A nanobody against a tail assembly chaperone protein

The target is a tail assembly chaperone protein, or possibly one domain of it: MSNLSAFLHPVTAHEEKEIVISDRFRDEAGNPVPFKIRALTQEENDALIKQSTRRVKVNGQPTEQLDSVDFSRRLVVAATVEPDFKNSELCQAYGVLDPLQVPGKMLFSGEYSKLLQAINDLSGFGGAEDEVKN

The starting design is a nanobody, numbered sequentially along its chain: QVQLQESGGGLEQPGGSLRLSCATSGVTSDPLQIGWYRQAPGKQRELVATFLISDWKIYADFVEGRFTISRDNAKNTVYLQMNGLRPEDTAVYYCHAEIGRFTGDDTENYWGQGTQVTVSS

The nanobody's framework lies along a target strand, with Arg45 making backbone hydrogen bonds to target Pro62 and Glu64, while Gln33 and Tyr37 bond to the backbone of target Leu66. CDR2 and CDR3 rest on helices bearing the target's Ile49, Phe71 and Leu116. Nothing here was made or assayed, so structures and outcomes alike are computed. Each design is compared with the parent, the best design so far.

The first design is Gln33Glu + Ile53Gly + Asp55Asn. Gln33 bonds to target Leu66, Ile53 packs against target Phe71 and Leu116, and Asp55 grazes target Gly126 and Gly127. Predicted affinity falls sharply, and no reliable pose emerges. Glutamate cannot donate a hydrogen bond as glutamine does, and glycine removes a hydrophobic contact; either could be responsible.

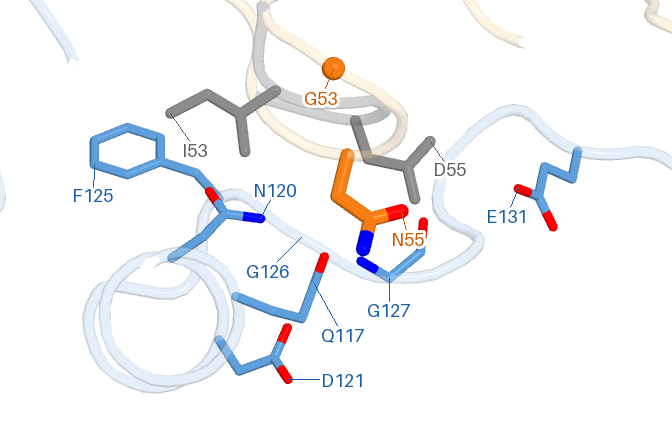
Ile53Gly and Asp55Asn on the parent's pose near target Asn120 and Phe125, with old side chains gray, new ones orange and target residues blue. Only one of the repeated predictions is pictured each time, with dashes for its possible hydrogen bonds; the text counts only contacts that most of the models share.

Next comes Leu32Met + Asp55Tyr + Phe102Gln. Leu32 and Asp55 only brush the target, whereas Phe102 in CDR3 lies against target Ser68, Ser72 and Leu116. This is a poorer predicted binder. Met32 packs against target Ser68 and Tyr55 against target Gln117 and Asn120, but Gln102 merely grazes target Val69. The lost ring probably outweighs those gains.

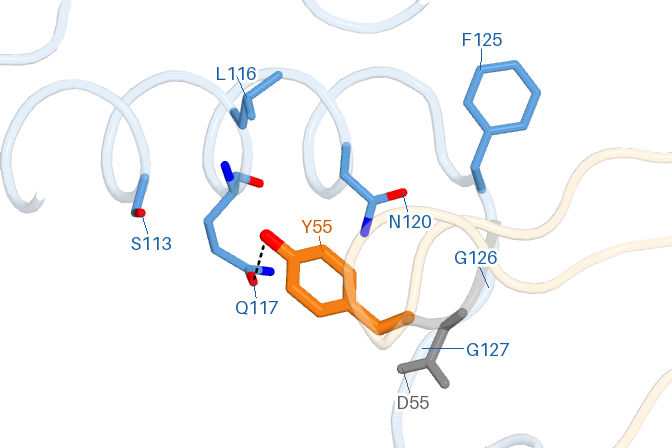
Asp55Tyr beside target Gln117 and Asn120.

Leu32Asn + Ile58Val + His96Thr + Thr103Glu changes Ile58, which rests on target Ile49, and three residues that skim target Ser68, Gln65 and Ser109, respectively. It is predicted to bind far worse and has no dependable pose. The shorter valine might matter, but the contacts do not explain so large a loss.

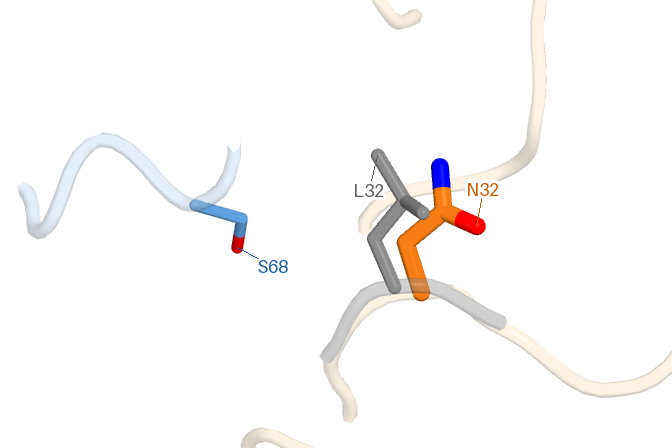
Leu32Asn on the parent's pose, next to target Ser68.

Trp56Leu + Lys57Asp alters CDR2, where Trp56 contacts target Leu75, Asn120 and Phe125, and Lys57 forms salt bridges with target Glu129 and Asp130. The pair is computed to be strongly unfavorable, leaving the pose uncertain. An aspartate facing two acids would likely turn attraction into repulsion, though the smaller leucine may contribute.

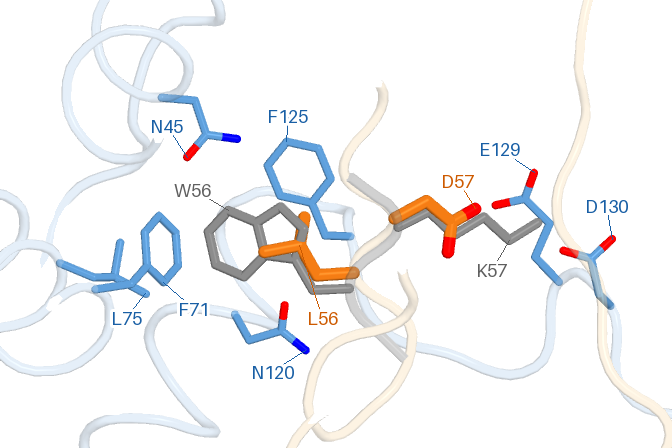
Trp56Leu and Lys57Asp on the parent's pose, with target Leu75, Phe125, Glu129 and Asp130.

Ile53Met + Trp56Thr + Asn109Gln replaces the CDR2 residues lying on target Phe71 and Leu75, plus an asparagine just within reach of target Gln65. Predicted affinity decreases greatly. The nanobody shifts, and none of the new residues holds a consistent contact. Threonine may offer too little nonpolar surface to anchor the loop.

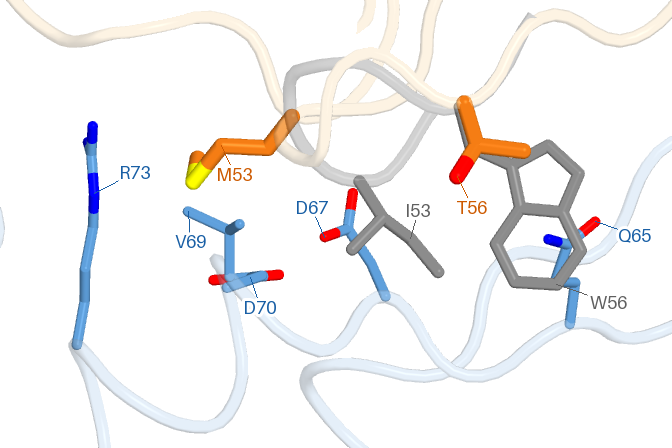
Trp56Thr and Ile53Met, with the parent laid onto the new pose, near target Asp67, Val69 and Arg73.

In Leu52Ile + Ser54Thr, the original leucine sits on target Ser68 and Phe71, and the serine has no lasting contact. The design is a better predicted binder and becomes the parent. Ile52 keeps the same partners, and Thr54 brushes target Gln117. Elsewhere, Asp55 gains a hydrogen bond to target Asn120, Asn109 gains one to target Gln65, and Ile58 reaches target Phe71. Both new side chains are beta-branched, which may settle CDR2 into a closer fit.

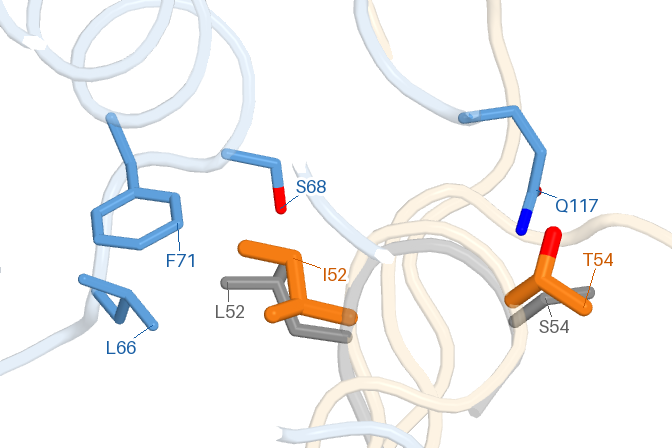
Leu52Ile and Ser54Thr with target Ser68, Phe71 and Gln117.

Gln33Asn + Trp56Leu + Phe102Pro + Asn109Asp follows. Gln33 bonds to target Leu66 and Ser68, and Asn109 to target Gln65; Trp56 spreads across target Leu75, Ile119, Asn120 and Phe125, and Phe102 reaches target Tyr112 and Leu116. The result is predicted to bind worse. Asp109 keeps its bond, but Asn33 loses the one to target Leu66, Leu56 retains only target Asn120, and Pro102 scarcely meets the target. Reduced packing is a plausible cause.

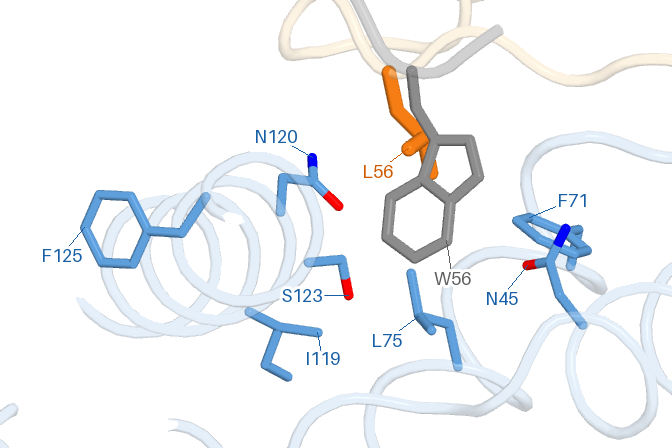
Trp56Leu among target Leu75, Ile119, Asn120 and Phe125.

Thr54Glu + Ile58Arg + Asp105Ser changes a threonine grazing target Gln117, an isoleucine on target Ile49 and Phe71, and an aspartate paired with target Arg73. This is a much poorer predicted binder, with no credible pose. Putting a charge against a hydrophobic patch while removing a salt bridge could well account for it.

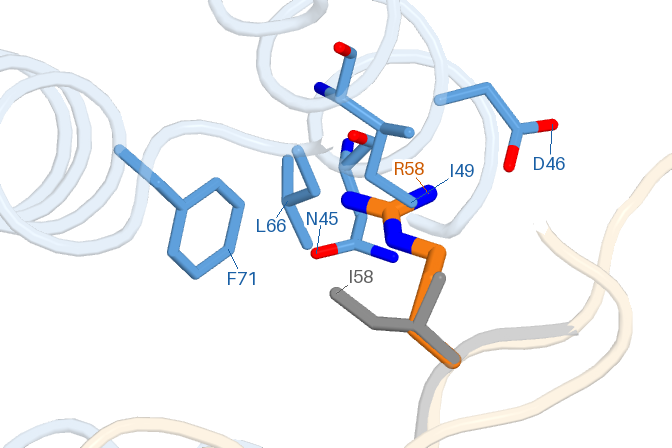
Ile58Arg on the parent's pose, facing target Ile49, Leu66 and Phe71.

Trp56Ser + Ile58Trp + Phe102Leu resizes the side chains covering target Leu75, Ile49 and Tyr112, respectively. Predicted affinity drops steeply, and the complex cannot be modelled with confidence. Serine probably leaves a gap, while tryptophan may be too bulky for the space at 58.

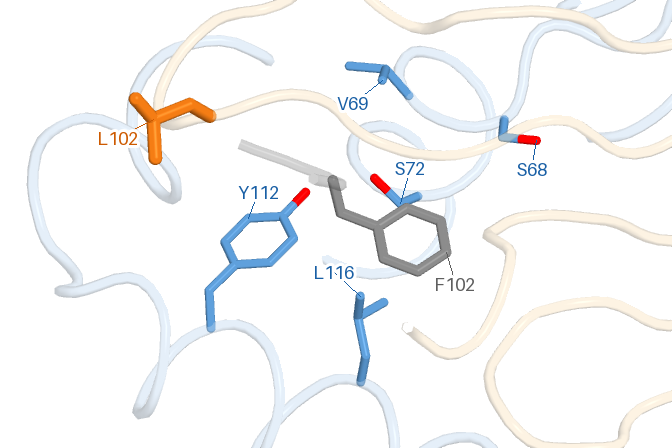
Phe102Leu on the parent's pose, near target Ser72, Tyr112 and Leu116.

The next design is Ile52Ala + Ile53Met + Gly104Pro + Asn109Trp. Both isoleucines contact target Phe71, the glycine skims target Val69 and Arg73, and Asn109 bonds to target Gln65. It is computed to be highly unfavorable. Ala52 loses contact, Met53 lies against target Ser68, Ser72 and Leu116, and Trp109 trades the hydrogen bond for packing. Neither 52 nor 53 now covers target Phe71, which likely costs a good deal.

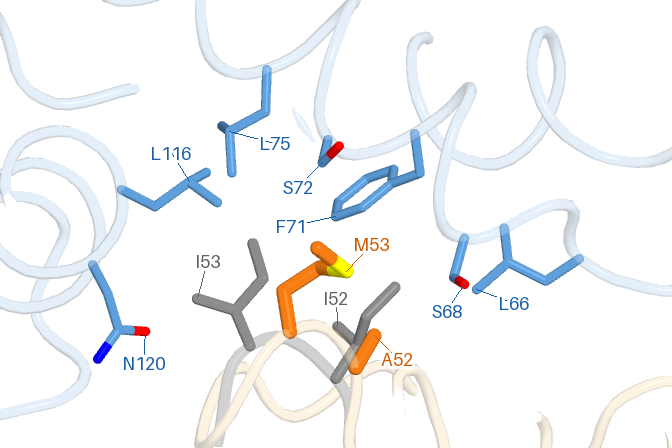
Ile53Met and Ile52Ala around target Ser68, Phe71 and Leu116.

Thr54Ser + Asp55Asn + Phe102Tyr + Thr103Trp affects both loops. Thr54 brushes target Gln117, Asp55 bonds to target Asn120 and Gly127, and Phe102 and Thr103 both meet target Tyr112. Predicted affinity is essentially unchanged, and the parent stays. Asn55 loses those bonds, Tyr102 keeps only target Leu116, and Trp103 lies on target Tyr112. The larger ring at 103 may offset the losses.

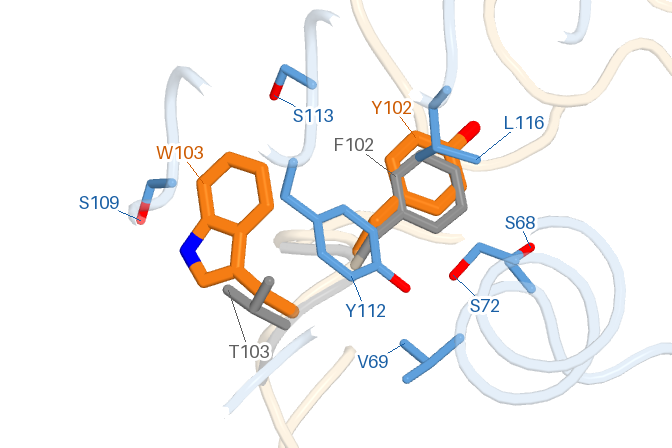
Phe102Tyr and Thr103Trp near target Tyr112 and Leu116.

Asp55Asn + Thr107Arg pairs the same change beside target Asn120 with one at a CDR3 threonine that just reaches target Val69. The design is predicted to bind worse. Arg107 forms a salt bridge with target Asp67 and Asn55 still bonds to target Asn120, but the backbone bond to target Gly127 disappears, as does Gln33's bond to target Ser68. An exposed salt bridge may be too weak to compensate.

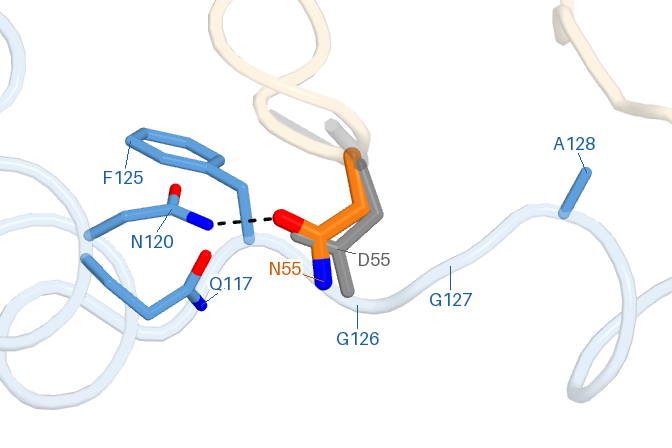
Asp55Asn beside target Asn120, Gly126 and Gly127.

In Leu32Arg + Phe102Tyr + Gly104Arg + Asp105Gly, the original Leu32 and Phe102 touch target Ser68, Gly104 skims target Arg73, and Asp105 pairs with that arginine. Predicted affinity decreases. Arg32 still meets target Ser68, but Tyr102 holds only target Leu116 and the salt bridge is gone. Making this loop more positive near an arginine is probably unhelpful.

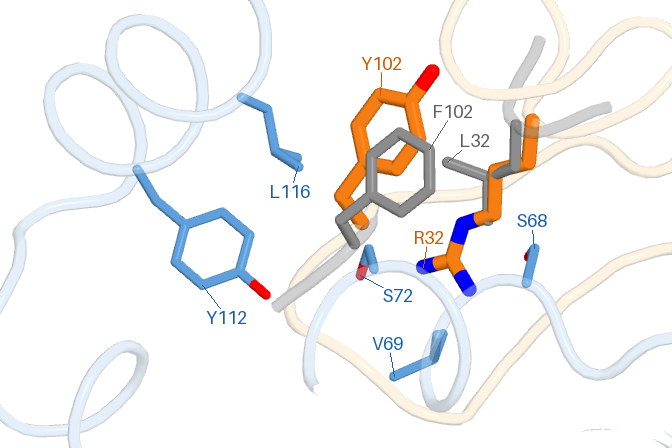
Phe102Tyr and Leu32Arg with target Ser68, Ser72 and Leu116.

Ile52Leu + Asp55Thr + Phe102Glu + Asp105Pro changes residues that contact target Phe71, Asn120, Tyr112 and Arg73, in that order. It is a far poorer predicted binder. Leu52 and Thr55 stay engaged, but Glu102 and Pro105 both lose the target, and Ile58 leaves target Phe71. The damage seems to lie mainly in CDR3, which gives up its aromatic contact and its salt bridge together.

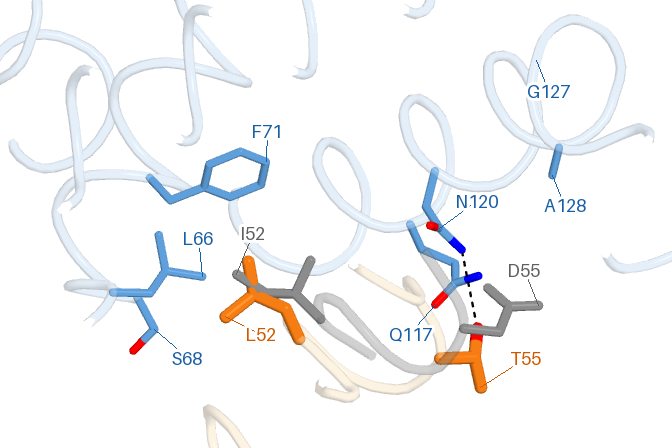
Ile52Leu and Asp55Thr near target Leu66, Phe71 and Asn120.

Ile53Pro + Asp55Asn + Trp56Ile reworks CDR2, replacing Ile53 on target Phe71 and Leu116, Asp55 at target Asn120, and Trp56 across target Leu75 and Phe125. Predicted affinity increases, and this becomes the parent. Pro53 and Asn55 make only glancing contacts, while Ile56 packs against target Leu116, Asn120 and Phe125. Ile58 adds target Leu66, and Leu32 gains a backbone bond to target Ser68. Designs with leucine, threonine or serine at 56 lost ground, so perhaps isoleucine fits particularly well in a loop stiffened by proline, though no mutation is isolated.

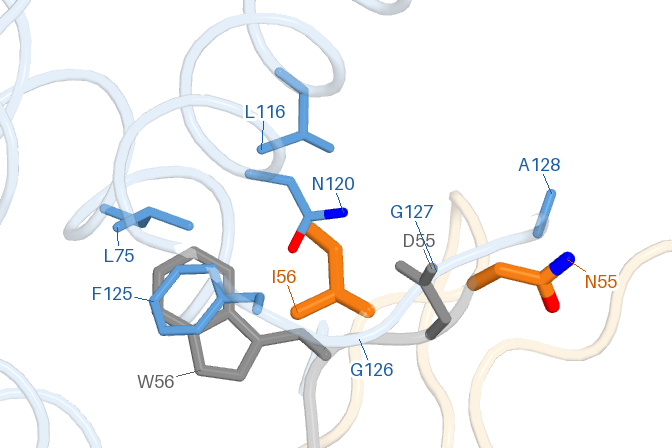
Trp56Ile and Asp55Asn with target Leu116, Asn120 and Phe125.

Thr50Ser + Phe51Met + Thr103Val concerns residues that lightly touch target Leu66, Asp130, and Val69 and Arg73, respectively. The computed effect is about neutral, so the parent is retained. None of the replacements keeps a steady contact, and Ile56 loses target Phe125. These marginal contacts apparently contribute little.

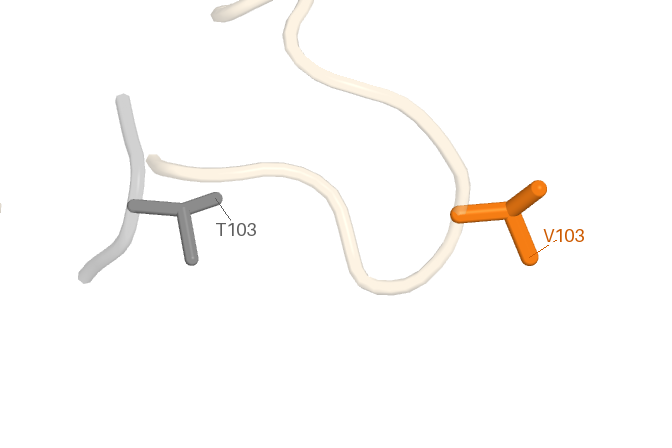
Thr103Val, with the parent laid onto the new pose and no target residue near enough to draw.

In Thr54Ile + Arg101Tyr + Thr103Trp + Thr107Arg, the original Thr54 bonds to target Gln117, Thr103 grazes target Val69 and Arg73, and the other two make no stable contact. The design is predicted to bind better and is kept. Ile54 packs against target Leu116 and Gln117, Trp103 against target Gly104 and Tyr112, and Phe102 gains target Val69 and Ser72. Tyr101 stays clear and Arg107 only brushes the target, so added hydrophobic packing is the likeliest explanation. Trp103 and Arg107 each appeared earlier without an overall gain, suggesting that context matters.

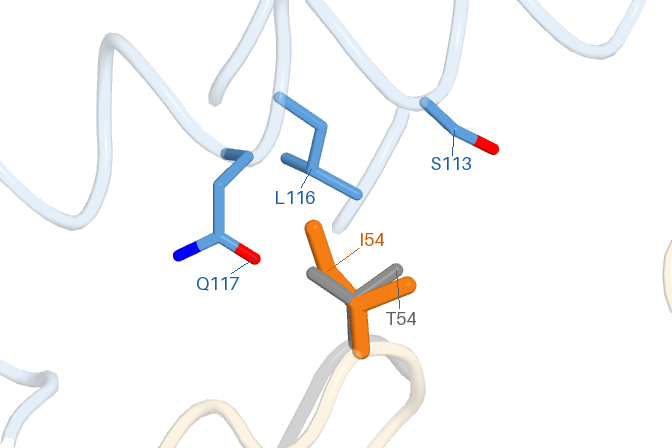
Thr54Ile beside target Ser113, Leu116 and Gln117.

This design is the best of the run, a far better predicted binder than the start, with a confidently modelled interface. It carries Leu52Ile + Ile53Pro + Ser54Ile + Asp55Asn + Trp56Ile + Arg101Tyr + Thr103Trp + Thr107Arg: QVQLQESGGGLEQPGGSLRLSCATSGVTSDPLQIGWYRQAPGKQRELVATFIPINIKIYADFVEGRFTISRDNAKNTVYLQMNGLRPEDTAVYYCHAEIGYFWGDDRENYWGQGTQVTVSS

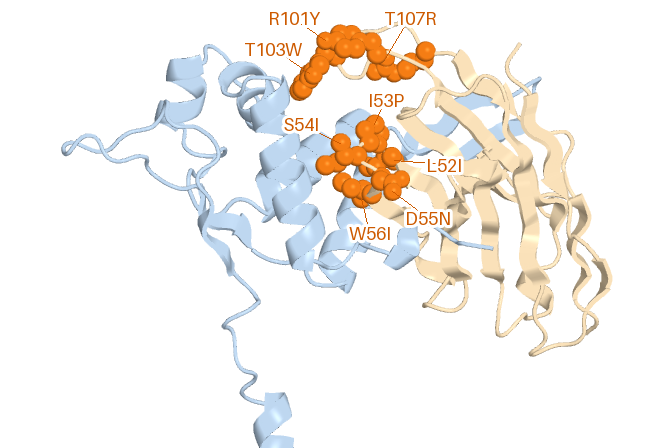
The final complex, with the target pale blue, the nanobody pale orange and side chains that differ from the start as orange spheres.

The predictions favor a binder that holds the target's strand with hydrogen bonds and covers its helices with nonpolar side chains. Along the strand, that means keeping the nanobody's Gln33, Tyr37 and Arg45 backbone, with Asn109 bonding to target Gln65. In CDR2, the favored set is isoleucine at 52 and 58 against target Phe71, and at 54 and 56 against target Leu116, with proline at 53. In CDR3, it is phenylalanine at 102 and tryptophan at 103, both on target Tyr112.

Because mutations came in groups, the cautions are inferences. The predictions argue against very small side chains at 52, 53 or 56, replacing Ile58, and nonaromatic residues at 102. They also discourage an acid at 57, facing target Glu129 and Asp130, and the loss of Asp105 near target Arg73. A new salt bridge did not guarantee higher predicted affinity; the gains came with well-fitted hydrophobic side chains.